Redesigning a minibinder for a DUF86 domain-containing protein

The target is a DUF86 domain-containing protein: MKRTHEDYLNDIVEAITLIEEFTEGMSFEEFRLDKKTQFAVIRALEVIGEASKAIPPEFKELHPEVPWREMARMRDKLIHAYFGVDLRVVWRTIKEDIPRLREIFKGLL

The starting binder: STMDKWDEILERLDKLKEKGKEFYEKLEKREDDDEVDKLREKFMDFVVKQMDINIAAYDAKDKGSEDEEEVEAEKKALEEQEKVLEELKKQ

The predicted pose of the binder on its target:
């Protein structure tokens, strides 16, 4: 059965929620030492990137307030974070980009 | 013990990660074309599968899980990803 754009939107919202839950109350130093959380967050960022690519272009045109291009680029962050090179970039994404995306998608859904 | 098996999986994943890093560095030096794009997609799938194995291993260690079926399934998944990387290197 073919997935709809609503399914992909729900995947994005769920991934955002999980990232915030996984890192709630965590400092960067705690994050840097917590491999399990690092992998889980990076995996959720990949879900955001892949789901955003699957959303039809006509839907994206109706919602220019959503940073679709930035979301698709989250996959690129995954490779660098997987190799342990860009943890500060991942942390900034968690603390700055994820809350912004949450507010945007809350208004959209 | 089951914990010893999870530790072995994590050690093998670390080694596989280093081999994957070497492959990715070579792939990044190639000029973009349809073949390179396909390899990049396959490599991404490889990375995702390993993250899933890492998550399962760390979760099992946190819980003190003794689920032998799970550890054997993840070991098989790891062995499959070792083969996937070797096949990617042939391109």
């Amino acid at each position: 059965m073919k997935r709809t754009h609503e399914d992909y939107l729900n995947d994005i919202v769920e991934a955002i929620t999980l990232i915030e839950e996984f890192t709630e109350g965590m400092s960067f130093e705690e994050f840097r030492l917590d491999k399990k959380t690092q992998f889980a967050v990076i995996r959720a960022l990949e879900v955001i990137g892949e789901a955003s690519k699957a959303i039809p272009p006509e839907f994206k045109e109706l919602h220019p307030e959503v940073p679709w291009r930035e979301m698709a680029r989250m996959r690129d962050k995954l490779i660098h974070a997987y190799f342990g090179v860009d943890l500060r970039v991942v942390w900034r994404t968690i603390k700055e980009d994820i809350p912004r995306l949450r507010e945007i998608f809350k208004g959209l859904l | 013990s089951t914990m010893d098996k999870w530790d072995e999986i994590l050690e093998r994943l670390d080694k596989l990660k280093e081999k994957g890093k070497e492959f990715y560095e070579k792939l990044e030096k190639r000029e973009d074309d349809d073949e390179v794009d396909k390899l990049r997609e396959k490599f991404m799938d490889f990375v995702v599968k390993q993250m899933d194995i890492n998550i399962a291993a760390y979760d099992a260690k946190d819980k003190g899980s003794e689920d032998e079926e799970e550890v054997e399934a993840e070991k098989k998944a790891l062995e499959e990803q070792e083969k996937v990387l070797e096949e990617l290197k042939k391109q």

All structures and outcomes here come from computational predictions of the binding interface, not from measurements.

Problem: What happens on changing the binder's lysine 17 to arginine?

Solution: The substitution is predicted to be tolerated, and the starting design remains the running best. Either side chain rests against the target's Tyr82 and Phe83, though arginine brings its positive charge near target Lys35.

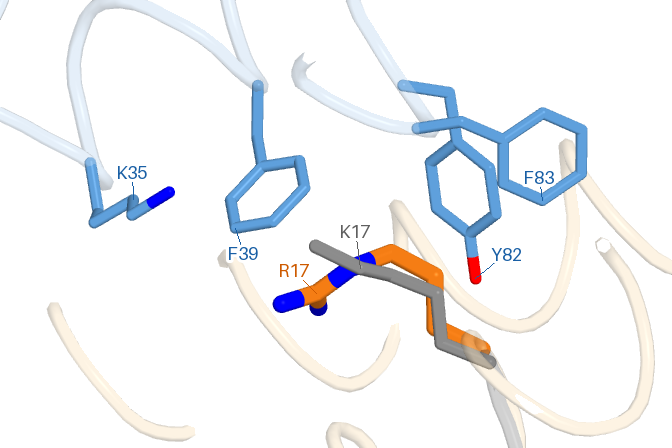
Lysine 17 (gray) to arginine (orange), with target Lys35, Phe39, Tyr82 and Phe83 in blue. These views use one predicted model apiece and draw its polar contacts as dashes; the description keeps to bonds found in a majority of the models.

Problem: What about lysine 17 to tryptophan, with valine 48 to asparagine?

Solution: This pair is predicted to be damaging. Lysine lay against target Tyr82 and Phe83, and valine against Arg43 and Glu46. The new design cannot be placed reliably, so contacts cannot explain the decline.

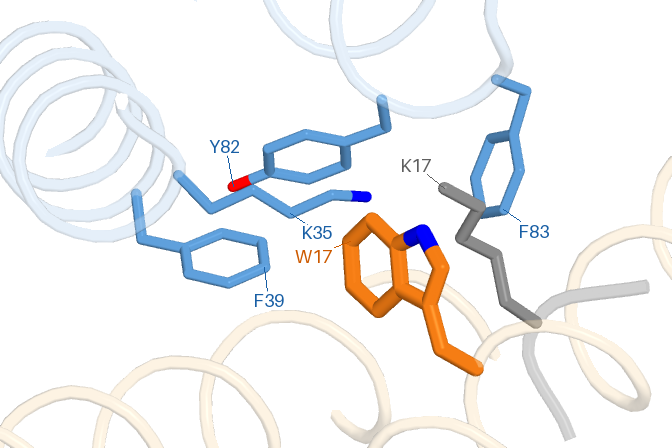
Lysine 17 to tryptophan, with target Lys35, Tyr82 and Phe83.

Problem: Does changing aspartate 59 to threonine matter?

Solution: The change is predicted to be neutral and is not kept. A salt bridge to target Lys36 becomes a glancing touch. It may be dispensable because binder Asp62 also pairs with that lysine.

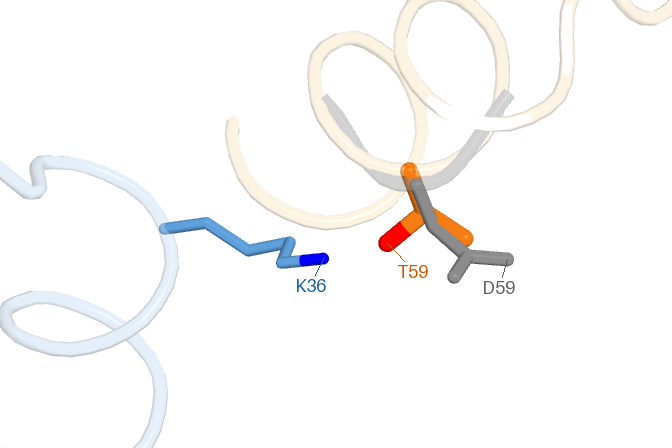
Aspartate 59 to threonine, with target Lys36.

Problem: How do lysine 21 to glutamate and aspartate 59 to alanine fare?

Solution: Together they are predicted to be damaging. The originals met target Phe83 and Lys36, respectively, and the new arrangement is uncertain. Since position 59 can spare its salt bridge, the charge reversal at 21 is a plausible but unproven cause.

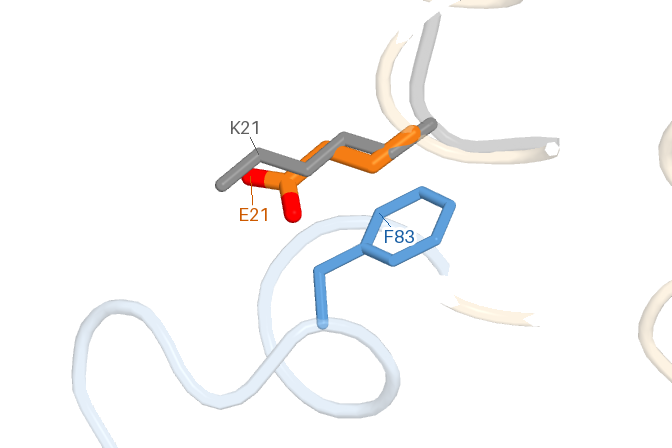
Lysine 21 to glutamate, with target Phe83.

Problem: What comes of methionine 44 to histidine, with aspartate 59 to threonine?

Solution: The combination is predicted to be highly advantageous and becomes the running best. Methionine, on the binder's second helix, leaned on target Arg75, Leu78 and Ile79. Histidine gives up Ile79 but hydrogen bonds to Glu46 and Arg75. Threonine alone made little difference, so the gain probably comes from giving those charged target residues a polar partner.

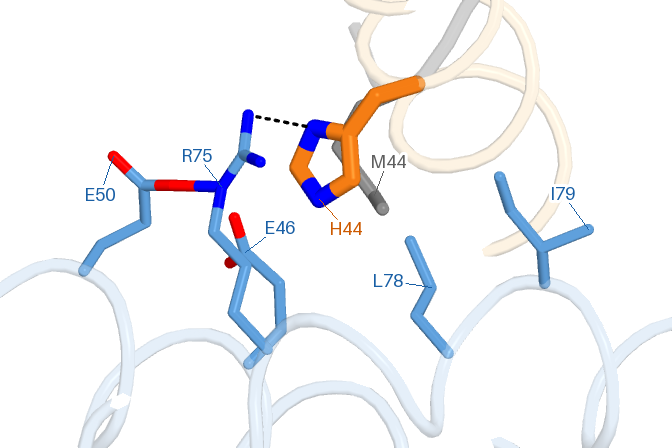
Methionine 44 to histidine, with target Glu46, Arg75, Leu78 and Ile79.

Problem: What follows from tyrosine 24 to isoleucine and glutamate 41 to glutamine?

Solution: The predicted effect is damaging. Tyrosine reached from the first helix to target Ile79 and Phe83, while the shorter isoleucine finds no lasting partner. Glutamine reduces a salt bridge with target Arg75 to a hydrogen bond. Either loss could matter.

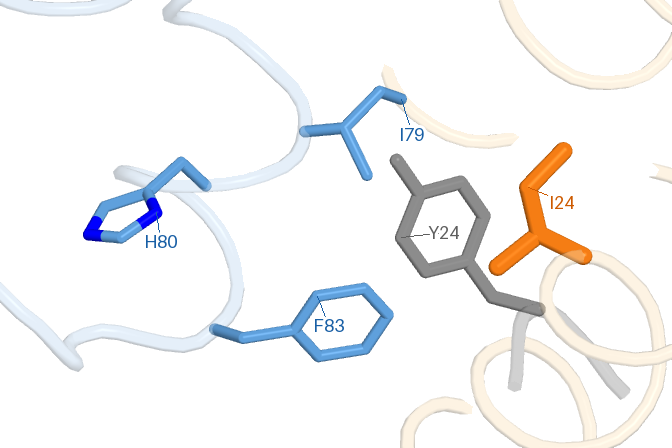
Tyrosine 24 to isoleucine, with target Ile79, His80 and Phe83.

Problem: How does the design respond to valine 48 to aspartate?

Solution: This is predicted to be severely damaging. Valine sat against target Arg43 and Glu46, and no dependable placement emerges with aspartate. Repulsion from Glu46 is possible, but the earlier design with neutral asparagine also suffered, suggesting a need for nonpolar surface.

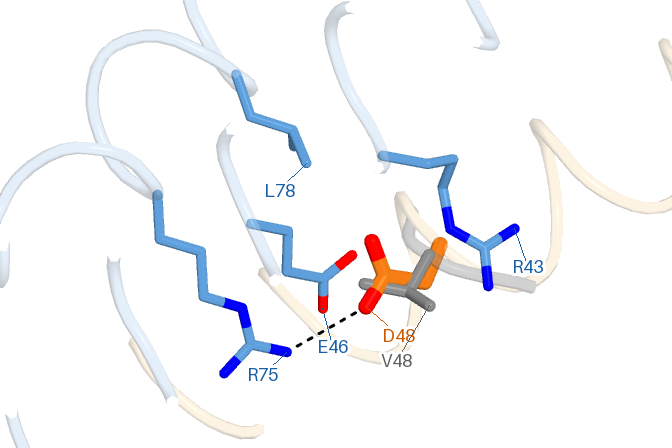
Valine 48 to aspartate, with target Arg43, Glu46, Arg75 and Leu78.

Problem: What about glutamine 50 to phenylalanine, with asparagine 54 to glutamine?

Solution: These substitutions are predicted to be very damaging. Binder Gln50 hydrogen bonded to target Tyr82, and binder Asn54 touched target Phe39. Phenylalanine cannot make that bond, but the modelled complex is too uncertain to reveal the cause.

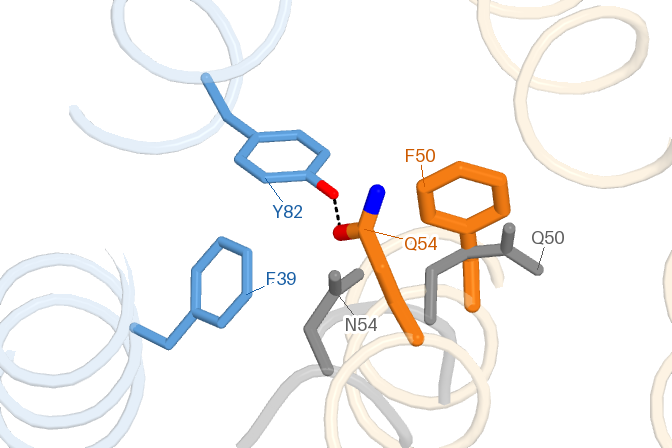
Glutamine 50 to phenylalanine and asparagine 54 to glutamine, with target Phe39 and Tyr82.

Problem: And glutamine 50 to leucine, with asparagine 54 to lysine?

Solution: The prediction is again strongly damaging. Leucine still touches target Tyr82, without the hydrogen bond, and lysine still meets Phe39. Farther away, binder His44 loses its bond to target Glu46 and its contact with Leu78.

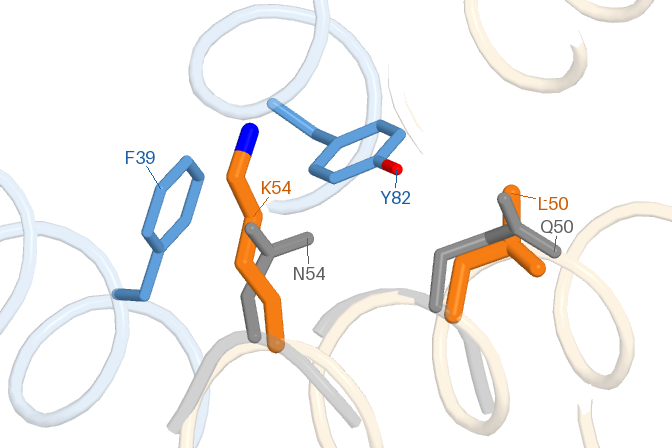
Glutamine 50 to leucine and asparagine 54 to lysine, with target Phe39 and Tyr82.

Problem: What do tyrosine 24 to histidine and asparagine 54 to glutamine do?

Solution: They are predicted to be severely damaging. Histidine keeps tyrosine's contacts with target Ile79 and Phe83, and glutamine stays against Phe39, so the contacts leave this result unexplained.

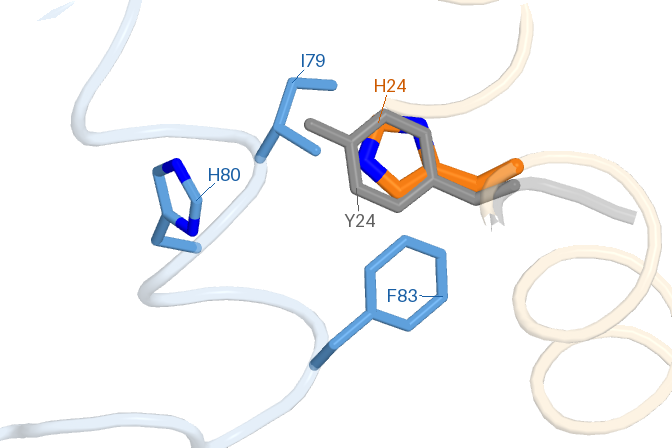
Tyrosine 24 to histidine, with target Ile79, His80 and Phe83.

Problem: How do valine 47 to isoleucine and methionine 51 to leucine fare?

Solution: This pair is predicted to be advantageous and joins the running best. Isoleucine keeps target Leu78 and Tyr82 and adds Phe83. Leucine keeps target Phe39, Ile42, Leu78 and Tyr82 and adds Arg43. Binder Asn54 also gains a hydrogen bond to target Tyr82. The new side chains may fill this largely hydrophobic patch more snugly, though neither can be credited alone.

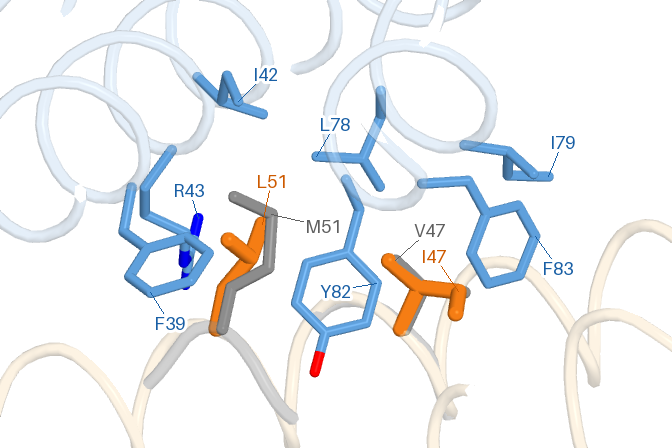
Valine 47 to isoleucine and methionine 51 to leucine, with target Phe39, Ile42, Leu78, Tyr82 and Phe83.

Problem: What happens with asparagine 54 to phenylalanine?

Solution: It is predicted to be tolerated, leaving the running best unchanged. The ring lies against target Phe39 and Tyr82, perhaps making up for asparagine's lost hydrogen bond to Tyr82.

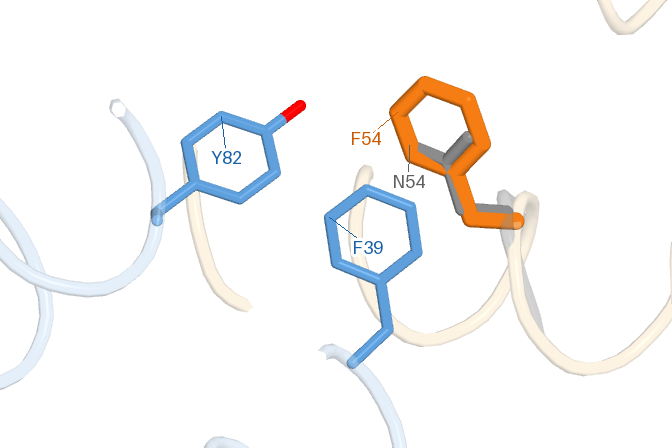
Asparagine 54 to phenylalanine, with target Phe39 and Tyr82.

Problem: Does changing aspartate 52 to glutamate matter?

Solution: It is predicted to be highly damaging. Aspartate formed a salt bridge with target Arg43, and with glutamate the binder has no convincing placement. The charge is unchanged, so the extra length probably fits poorly.

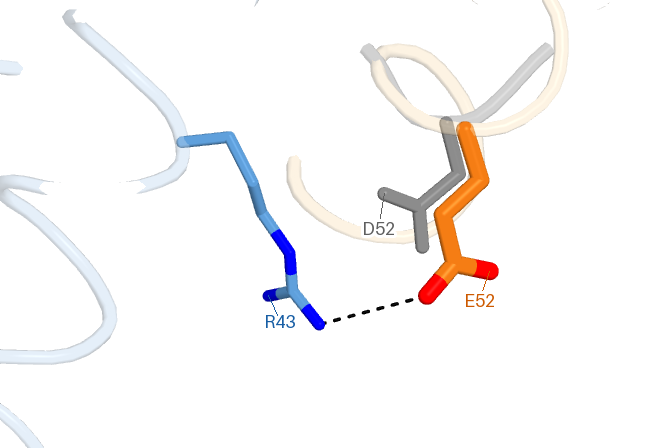
Aspartate 52 to glutamate, with target Arg43.

Problem: What comes of glutamate 41 to tyrosine, with leucine 51 to glycine?

Solution: A severely damaging effect is predicted. Tyrosine trades the salt bridge to target Arg75 for packing and a hydrogen bond to Glu50. Glycine, lacking a side chain, only grazes target Phe39 and abandons leucine's other partners. A central cavity is a likely cost, though the substitutions are not separated.

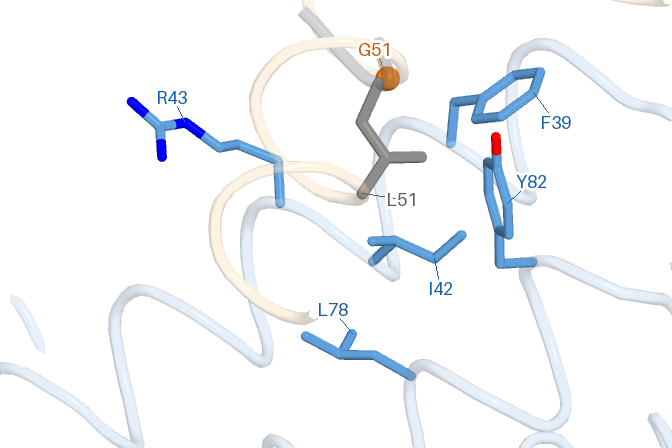
Leucine 51 to glycine, with target Phe39, Ile42, Arg43, Leu78 and Tyr82.

Problem: How about lysine 21 to arginine?

Solution: The swap is predicted to be neutral and is not carried forward. Both long, positive side chains rest on target Phe83, apparently doing the same job.

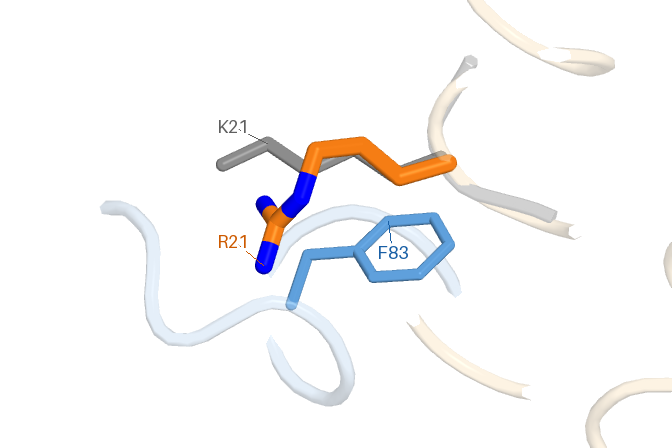
Lysine 21 to arginine, with target Phe83.

Problem: What follows from glutamate 41 to serine and glutamine 50 to isoleucine?

Solution: Together they are predicted to be very damaging. The short serine loses the salt bridge to target Arg75, while isoleucine touches Tyr82 without glutamine's hydrogen bond. Binder Leu51 also parts from target Leu78, so several losses may contribute.

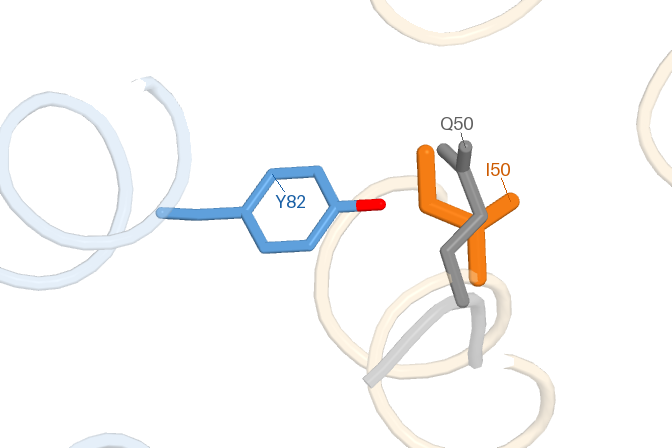
Glutamine 50 to isoleucine, with target Tyr82.

Problem: What does lysine 17 to glutamine do?

Solution: This substitution is predicted to be advantageous, giving a new running best. In the previous one, lysine sat near the like charge of target Lys35. Glutamine removes that likely repulsion, stays against target Tyr82 and Phe83, and hydrogen bonds to the Tyr82 backbone. Lysine made that bond in several unimproved designs, so shedding the charge, which arginine also carried, may matter more. The gain comes despite lost hydrogen bonds from binder His44 and Gln50 to target Glu46 and Tyr82, respectively.

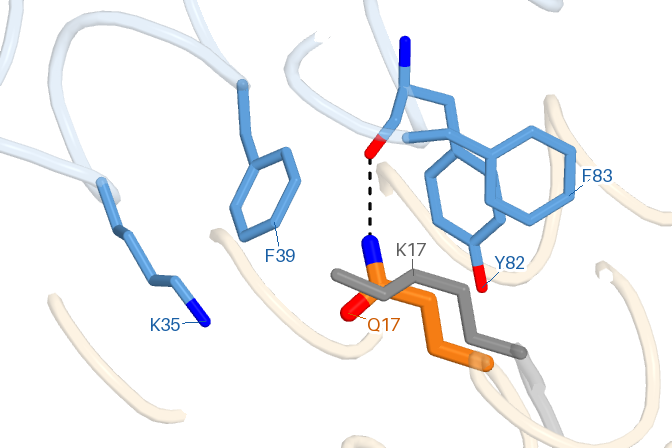
Lysine 17 to glutamine, with target Lys35, Tyr82 and Phe83.

Problem: What about lysine 21 to arginine, with valine 48 to leucine?

Solution: The pair is predicted to be damaging. Arginine stays on target Phe83. Leucine adds target Leu78 to valine's contacts, but binder Leu51 loses that same partner. Since arginine was tolerated earlier, crowding by the larger leucine seems the likelier cause.

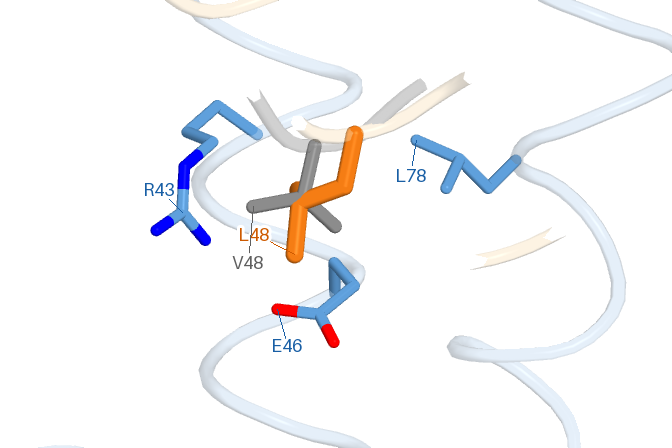
Valine 48 to leucine, with target Arg43, Glu46 and Leu78.

The best design overall carries Gln17, His44, Ile47, Leu51 and Thr59, a set predicted to be highly advantageous compared with the start.

Its sequence: STMDKWDEILERLDKLQEKGKEFYEKLEKREDDDEVDKLREKFHDFIVKQLDINIAAYTAKDKGSEDEEEVEAEKKALEEQEKVLEELKKQ

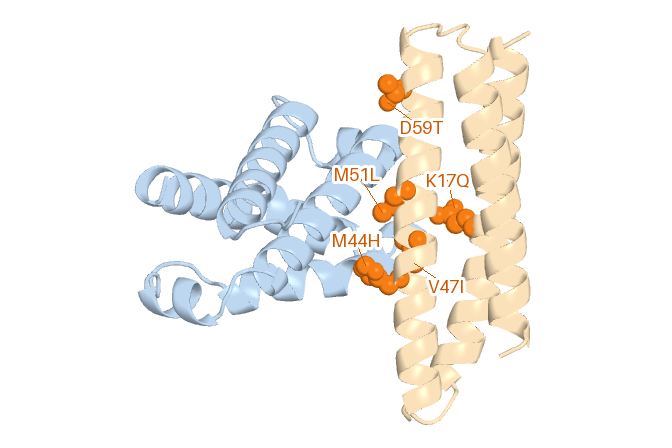
The final complex, with the target pale blue, the binder pale orange and the substituted side chains as orange spheres.

The predictions favor a binder that covers the target's hydrophobic Phe39, Ile42, Leu78, Ile79, Tyr82 and Phe83. Isoleucine 47 and leucine 51 do so together at the center, with tyrosine 24 alongside. Around them, the favored residues are histidine 44 bonding to target Arg75, a compact valine 48, a short aspartate 52 pairing with target Arg43, and a neutral glutamine 17 near target Lys35. Binder Glu41 and Gln50 look worth keeping, although, like Tyr24, they were only changed in pairs.

The binder appears to have room for arginine at 21, phenylalanine at 54 and threonine at 59. The predictions argue against lengthening the acid at 52 or placing aspartate at 48. More tentatively, they disfavor asparagine or leucine at 48, a negative charge at 21, a smaller residue at 24, a hydrophobic one at 50 and an empty space at 51.